# Mutating a minibinder against an LRAT-like domain

The target is an LRAT-like domain-containing protein from Strongyloididae.

Target sequence: MSSGFLFDSQNFINDSLKPLFYDDRKYEKSEIFLPNKRPIETIFVSFNEIKDSLKPGDILEFKYPLFNHWAIFLGIYNCFYIVIHFRVVNPAPSMKHDIFIEPINTRNKVRINNINDHDVNRRLRSADEIRKLALERLEHHKKYNIITYNCKHFVNDLRYY

Starting binder: MSAEEYFEEALKNAKKILRELIKNGDDGYGYNELMEWLVGLVKRLSKEHAKELAESVLDIAEENGANEDFKEKLEKLIKMI

A model of the two together, with the target as the first chain:
Amino acid sequence: MSSGFLFDSQNFINDSLKPLFYDDRKYEKSEIFLPNKRPIETIFVSFNEIKDSLKPGDILEFKYPLFNHWAIFLGIYNCFYIVIHFRVVNPAPSMKHDIFIEPINTRNKVRINNINDHDVNRRLRSADEIRKLALERLEHHKKYNIITYNCKHFVNDLRYY
Amino acid sequence: MSAEEYFEEALKNAKKILRELIKNGDDGYGYNELMEWLVGLVKRLSKEHAKELAESVLDIAEENGANEDFKEKLEKLIKMI
């Protein structure tokens, strides 16, 4: 088992610059096209325990033994639960981060953490807007200073204006 | 790239990043990202190289007063190798 985060994104999103056609049949249209305020912070549970509670645009927090990681749930595509996140590019011998749209990691505990939805100064994006911004960020390769910018900053930048 | 070349480059880069985090007084977020990368490296390296990498990083962290939570997690990483 390699890094546990790695997925062959070439094979998954062979046309990474075009929209994925998410299966939104179990979601209300308002949950996709309007801001969906959900200021909840769940406990960490297995993926199977939480998968049916996820709504597109939710911030997910992963608890690994030695570090935490943040991602945004984008939706269901070809029966995969899809996230966008800013993560280490493994197995490179230099530390690099990049943006990936890929299946969710199901091996570790995860929670929904939209607690910042309570912040009156933060304006929430709809899932549709988040999905569009995600593609724009993939197209516009941006250098990040890993000292000052991390996966948590990335998810907040996508979920909120 | 040979396994030895991979290891030497990873070690060089790990030391460089750690020194930079210490110099800039990182509040924990940079250390979290470094730990994620180190965990990935340990899984890719031989047991011998993984141990040498993690122990070398810990030596620098201890000598230079790195973030305490990072040092504690690094000690745990070493035990897992």

All structures and binding effects here come from computation rather than experiment.

## 1. Y6N+M35W

Problem: What happens when Y6N shrinks a side chain on binder helix 1 and M35W enlarges one on helix 2?

Solution: The mutant scores far below the starting design. Originally, Y6 rests against the target's A92 and P93, and M35 against its L66 and F67. The mutant cannot be placed reliably, so the lost ring, the added bulk or both could be responsible.

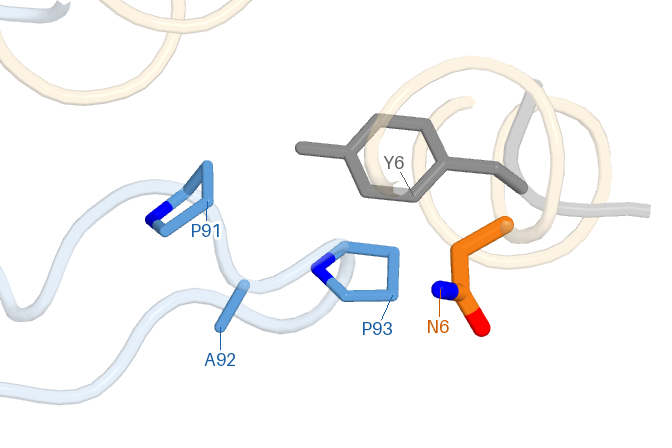
Y6N is overlaid on the earlier pose near target P91, A92 and P93, with the old side chain gray, the new one orange and target residues blue. Throughout, dashed lines are the polar contacts of just the one model drawn; the text counts only contacts that most of the models share.

## 2. K73Y+K76I

Problem: How does the binder respond when K73Y+K76I replaces two lysines on helix 4?

Solution: The pair is predicted to be very damaging. Both lysines lie against target L66, and without them no dependable binding mode emerges. Their flexible chains may fit around that leucine better than a ring or a branched side chain does.

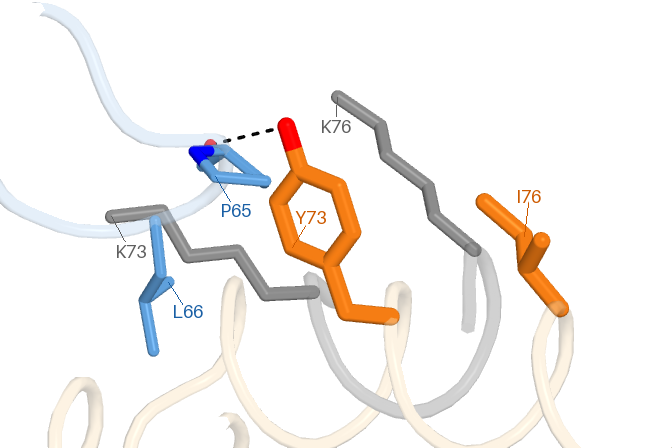
K73Y and K76I appear beside target P65 and L66.

## 3. A10L+L77F

Problem: What do larger hydrophobic residues on helices 1 and 4 do in A10L+L77F?

Solution: They leave the mutant far behind in the prediction. In the starting binder, A10 meets target P93 and L77 meets target L66. Either site may lack room for more bulk, although the mutant's placement is too uncertain to tell.

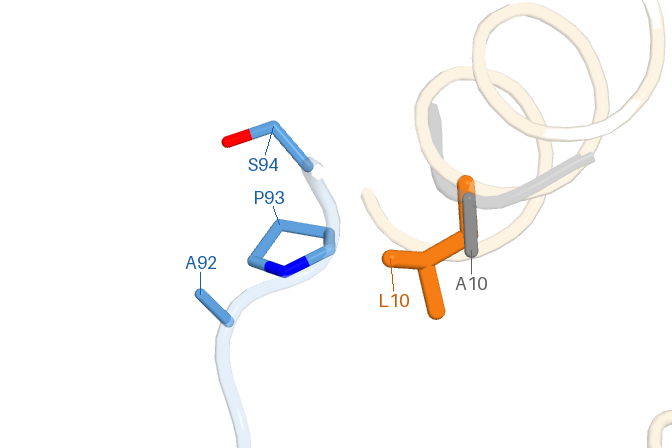
A10L is laid onto the earlier pose, next to target A92, P93 and S94.

## 4. G40A

Problem: Does one methyl group, added to helix 2 by G40A, make a difference?

Solution: It is predicted to boost binding greatly, and the mutant becomes the best design so far. Glycine only grazes target N90, whereas alanine settles against target P91. The methyl probably fills a small gap, and alanine's preference for helices may also steady the binder.

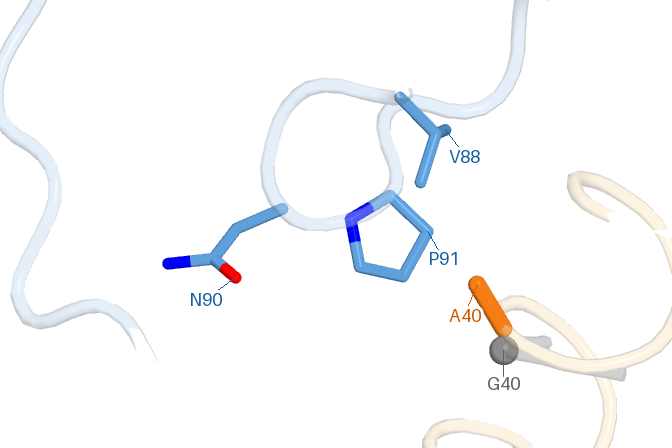
G40A is shown with target V88, N90 and P91.

## 5. Y6G+E20V

Problem: What follows when Y6G+E20V removes a ring and a charge from helix 1?

Solution: Predicted binding falls sharply from the best design so far, and the complex becomes uncertain. Beforehand, Y6 hydrogen bonds to the target backbone at P91 and covers its A92 and P93, while E20 just brushes target I147. Both mutants lacking Y6 fare badly, which suggests the tyrosine matters, though neither isolates it.

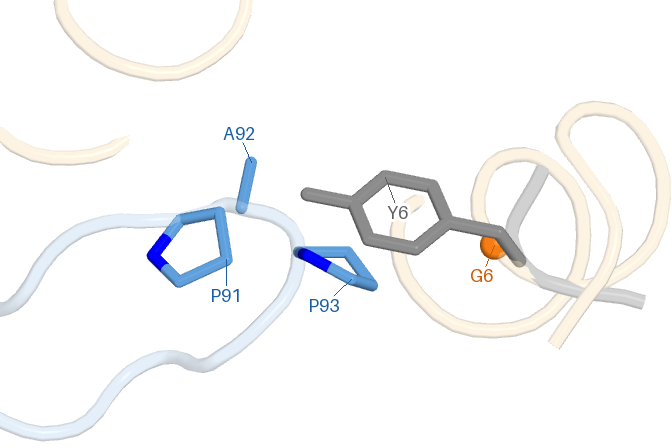
Y6G is shown near target P91, A92 and P93.

## 6. E20K

Problem: What is the effect of reversing a charge on helix 1 with E20K?

Solution: The swap is predicted to be tolerated but offers no gain, so it is not kept. Glutamate skims target I147, and lysine finds no lasting partner. Charge seems to matter little at this edge of the interface.

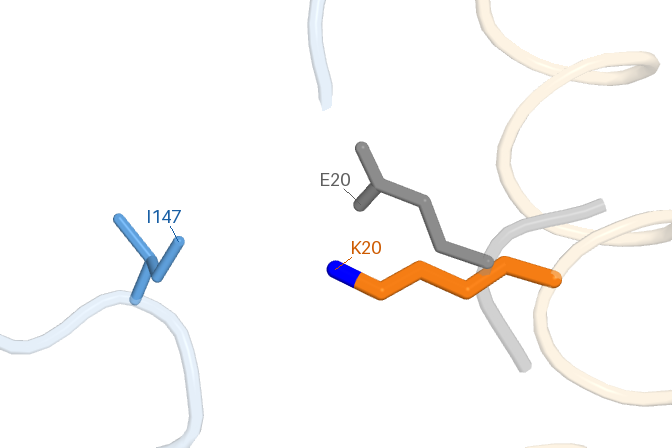
E20K appears with target I147.

## 7. L34F

Problem: How does an aromatic ring compare with leucine when L34F alters helix 2?

Solution: It scores far below the best design so far, with no trustworthy placement on the target. L34 makes only marginal contact with target M95, so the contacts do not explain so large a drop. The ring might disturb the binder's own packing.

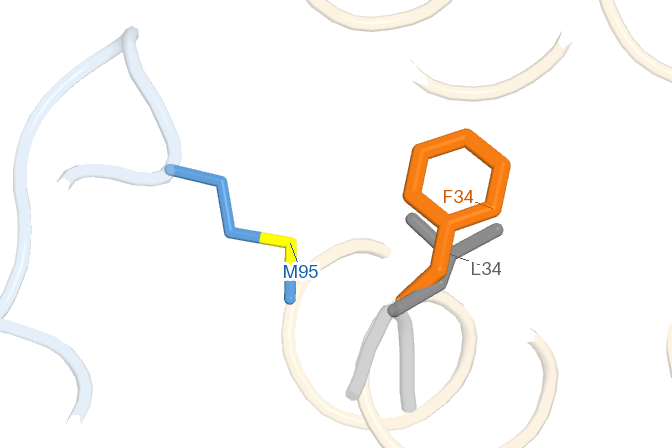
L34F is drawn beside target M95.

## 8. W37Y

Problem: What happens when W37Y trades one aromatic residue for another on helix 2?

Solution: The trade is predicted to diminish binding. Tryptophan spans the target's V88, P93, S94 and M95 and hydrogen bonds to its backbone at A92. Tyrosine still touches S94 and M95 and bonds to the backbone of P93 and M95, but it gives up V88, and binder A40 loses target P91. The new hydrogen bonds apparently cannot replace the broader ring.

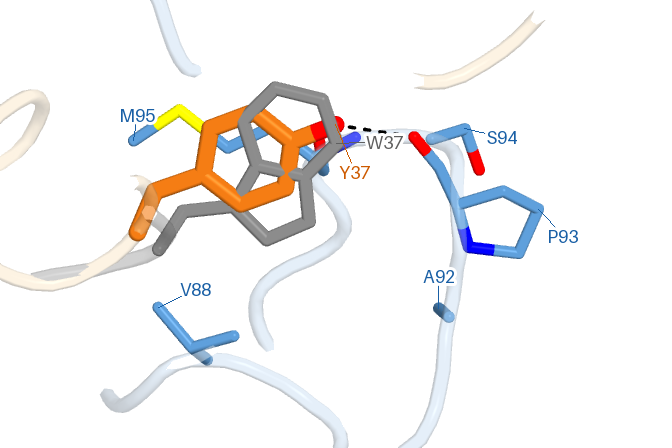
W37Y is shown among target V88, A92, P93, S94 and M95.

## 9. N13E+E36D

Problem: How does N13E+E36D fare, adding an acid to helix 1 and shortening one on helix 2?

Solution: It comes out far behind in the prediction, without a reliable bound structure. Before the change, N13 hydrogen bonds to the target backbone at P93 and touches S94, while E36 lies against target F67 and V88 and bonds to the V88 backbone. A poorly placed charge at either site could be costly, but the two effects cannot be separated.

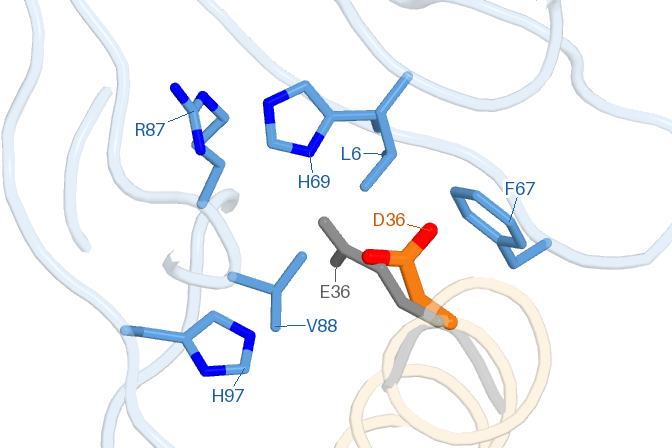
E36D is superimposed on the earlier pose, with target residues including F67, R87, V88 and H97.

## 10. Y29D+E33N

Problem: What comes of putting two shorter polar residues on helix 2 with Y29D+E33N?

Solution: The mutant scores above the best design so far, and both mutations join G40A. Y29 contacts target W70, N150 and C151, whereas D29 hydrogen bonds to target N150 and H153. Like E33, N33 bonds to target H97, but it also packs against M95 and exchanges a backbone bond at C151 for bonds at I146 and Y149. Shorter side chains may fit this polar patch more closely, though neither mutation can take the credit alone.

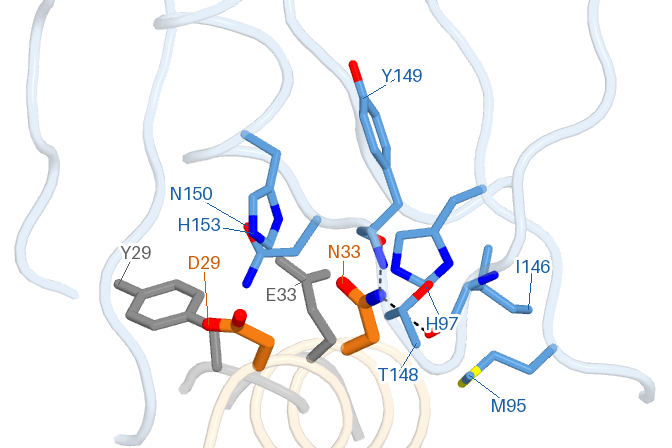
Y29D and E33N appear with target residues including M95, H97, I146, Y149, N150 and H153.

## 11. N13S

Problem: Does it matter if N13S trims a polar side chain on helix 1?

Solution: The prediction hardly moves, so asparagine stays. Serine loses the hydrogen bond to the target's P93 backbone and only skirts that loop. Binder I17 and N24 pick up contacts with target I147, which may compensate.

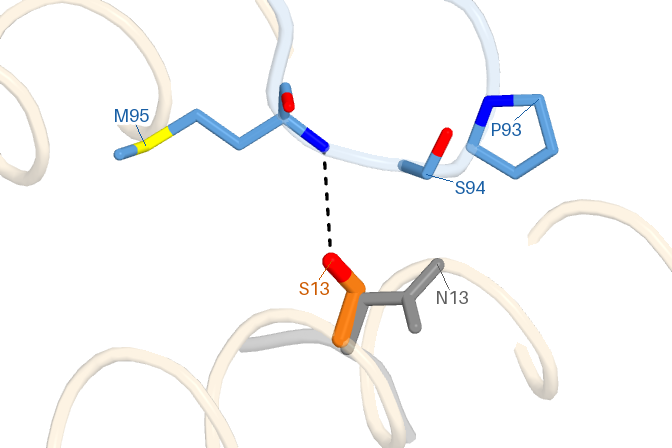
N13S is shown alongside target P93, S94 and M95.

## 12. I17V

Problem: What does removing one carbon from helix 1 with I17V do?

Solution: The mutant scores level with the best design so far and is not carried forward. Valine reaches target M95 just as isoleucine does, so the extra carbon seems dispensable.

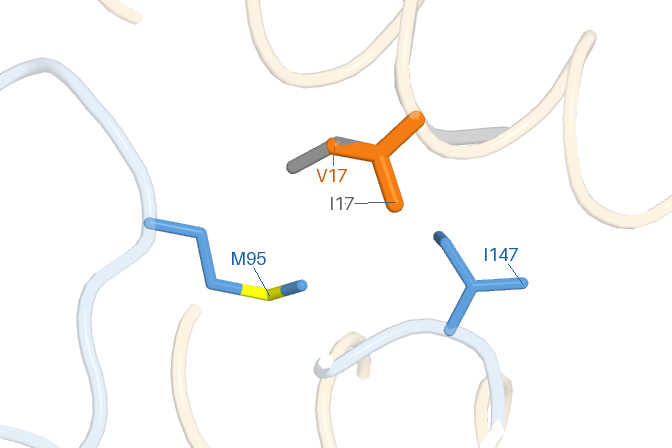
I17V is drawn with target M95 and I147.

## 13. E36Y

Problem: What if E36Y puts a ring in place of an acid on helix 2?

Solution: The change is predicted to be neutral and is not kept. Tyrosine preserves glutamate's packing against target F67, R87 and V88 and adds F7 and H69, but drops the hydrogen bonds to V88 and H97. The gains and losses may roughly cancel.

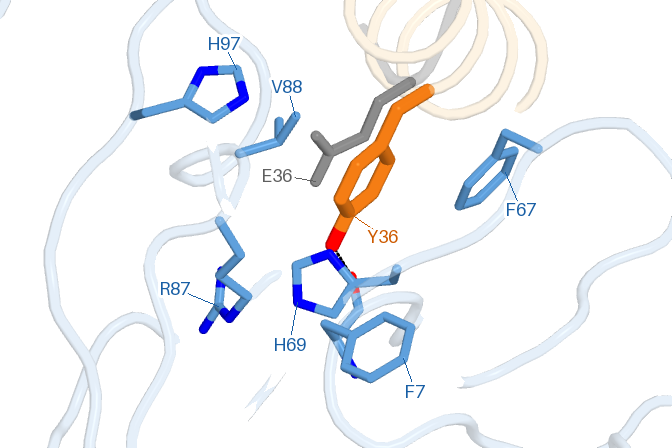
E36Y is shown among target F7, F67, H69, R87, V88 and H97.

## 14. E36G

Problem: What if E36G removes that side chain altogether?

Solution: This is predicted to be advantageous, and the mutant becomes the best design so far. Glycine gives up glutamate's contacts, apart from a faint touch on target F67. Elsewhere, binder D29 trades its hydrogen bonds to target N150 for a salt bridge with target K152, N32 gains target F67, and I17 replaces L21 against target I147. Freeing this space may let the helix settle more favorably, so a residue with many contacts is not necessarily helping.

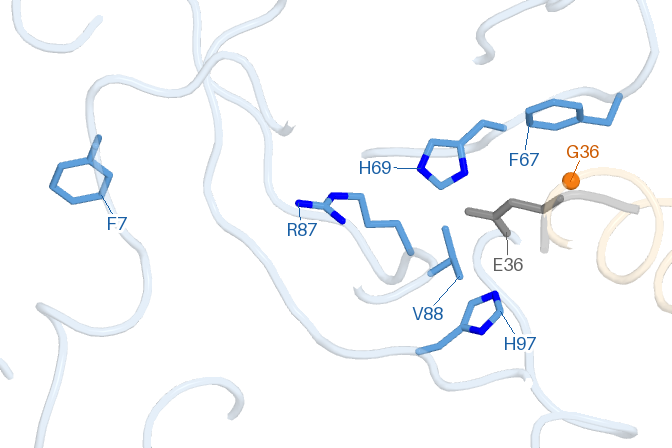
E36G appears with target F7, F67, H69, R87, V88 and H97.

## 15. N13T+K43A

Problem: How do N13T on helix 1 and K43A on helix 2 perform together?

Solution: They come out ahead in the prediction, and both are kept. Threonine retains asparagine's hydrogen bond to the target's P93 backbone and its contact with S94, while neither residue at binder position 43 steadily touches the target. Binder L34 gains target M95, but Y6 loses target A92 and W37 loses target S94. These shifts do not clearly explain the gain or reveal which mutation supplies it.

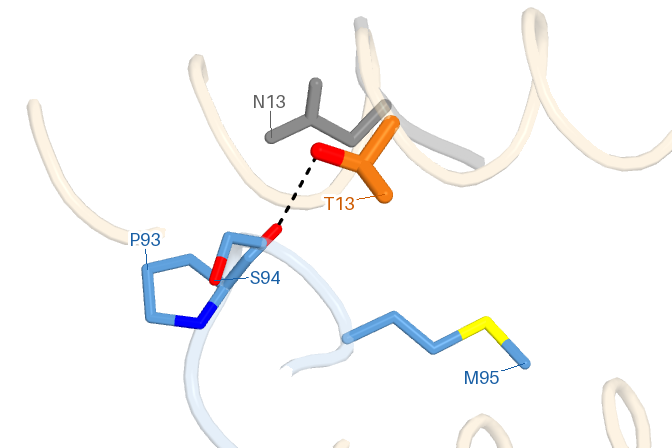
N13T is shown beside target P93, S94 and M95.

## 16. A10F+L41R

Problem: What results when A10F+L41R adds a ring to helix 1 and a positive charge to helix 2?

Solution: The mutant scores far below the best design so far. F10 still meets target P93, and R41 bonds to the target backbone at V89, A92 and S94, where leucine merely grazed P91. However, binder Y6 and T13 lose their hydrogen bonds to this loop, and E9 loses target P93. The larger residues may push helix 1 out of position. That would fit the result with A10L, though neither A10 mutation is tested alone.

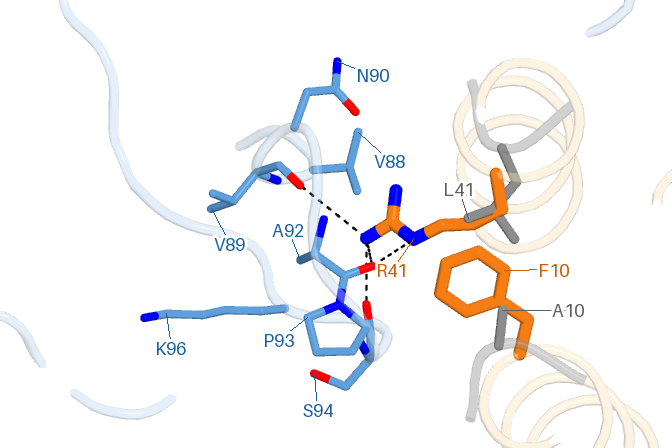
A10F and L41R appear with target residues including V89, A92, P93 and S94.

## 17. W37H

Problem: How does a smaller, more polar ring behave on helix 2 in W37H?

Solution: It is predicted to be damaging, so tryptophan stays. Histidine keeps target V88 and M95, adds K96 and H97, and hydrogen bonds to H97 and the M95 backbone. It loses target P93 and the backbone bond at A92. As with tyrosine, the smaller ring seems unable to bridge V88 and P93.

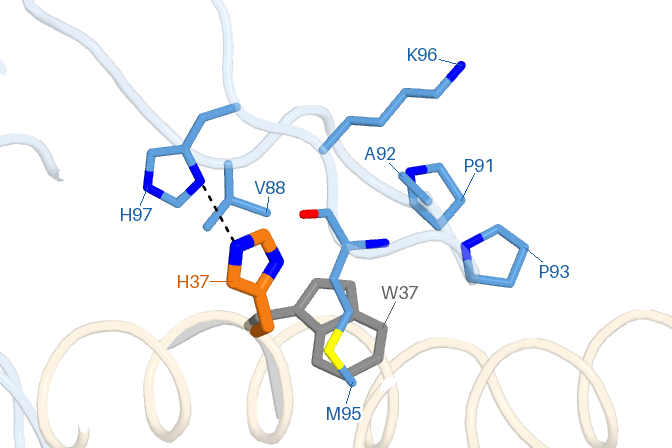
W37H is shown with target residues including V88, A92, P93, M95, K96 and H97.

## What the predictions favor

The best design overall carries N13T+Y29D+E33N+E36G+G40A+K43A. It scores far above the starting binder, and its interface is predicted with confidence.

Final binder: MSAEEYFEEALKTAKKILRELIKNGDDGDGYNNLMGWLVALVARLSKEHAKELAESVLDIAEENGANEDFKEKLEKLIKMI

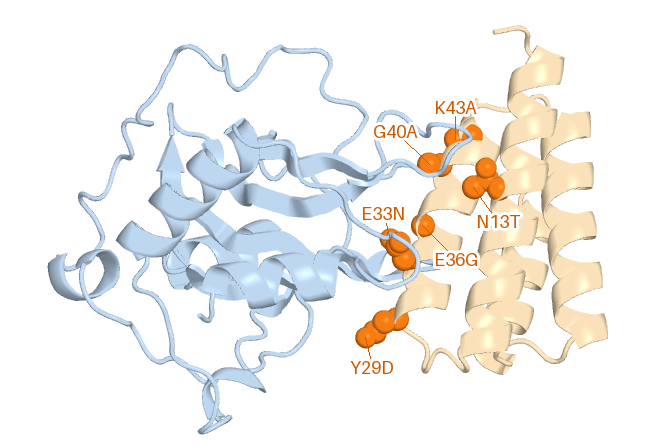
The final complex shows the target in pale blue and the binder in pale orange, with mutated side chains as orange spheres.

The predictions favor a close fit around the target loop from P91 to M95. Binder position 37 prefers tryptophan to tyrosine or histidine, and alanine at 40, against target P91, gives the one large gain. Helix 1 lines the same loop with Y6, a small A10, a compact polar residue at 13, and isoleucine or valine at 17.

Near target H97, N150 and K152, the favored binder pair is aspartate at 29 with asparagine at 33. Position 36 does best as glycine, while position 20 accepts either charge. On the hydrophobic patch, binder M35 and V39 cover target L66 and F67, with K73, K76 and L77 also meeting L66.

The predictions argue against a smaller ring at binder position 37 and phenylalanine at 34. With less certainty, because the mutations come in pairs, they also disfavor removing Y6, replacing K73 and K76, adding bulk at 10, 35, 41 or 77, and combining glutamate at 13 with aspartate at 36. New hydrogen bonds do not appear to pay when they cost the existing fit around the target's loop.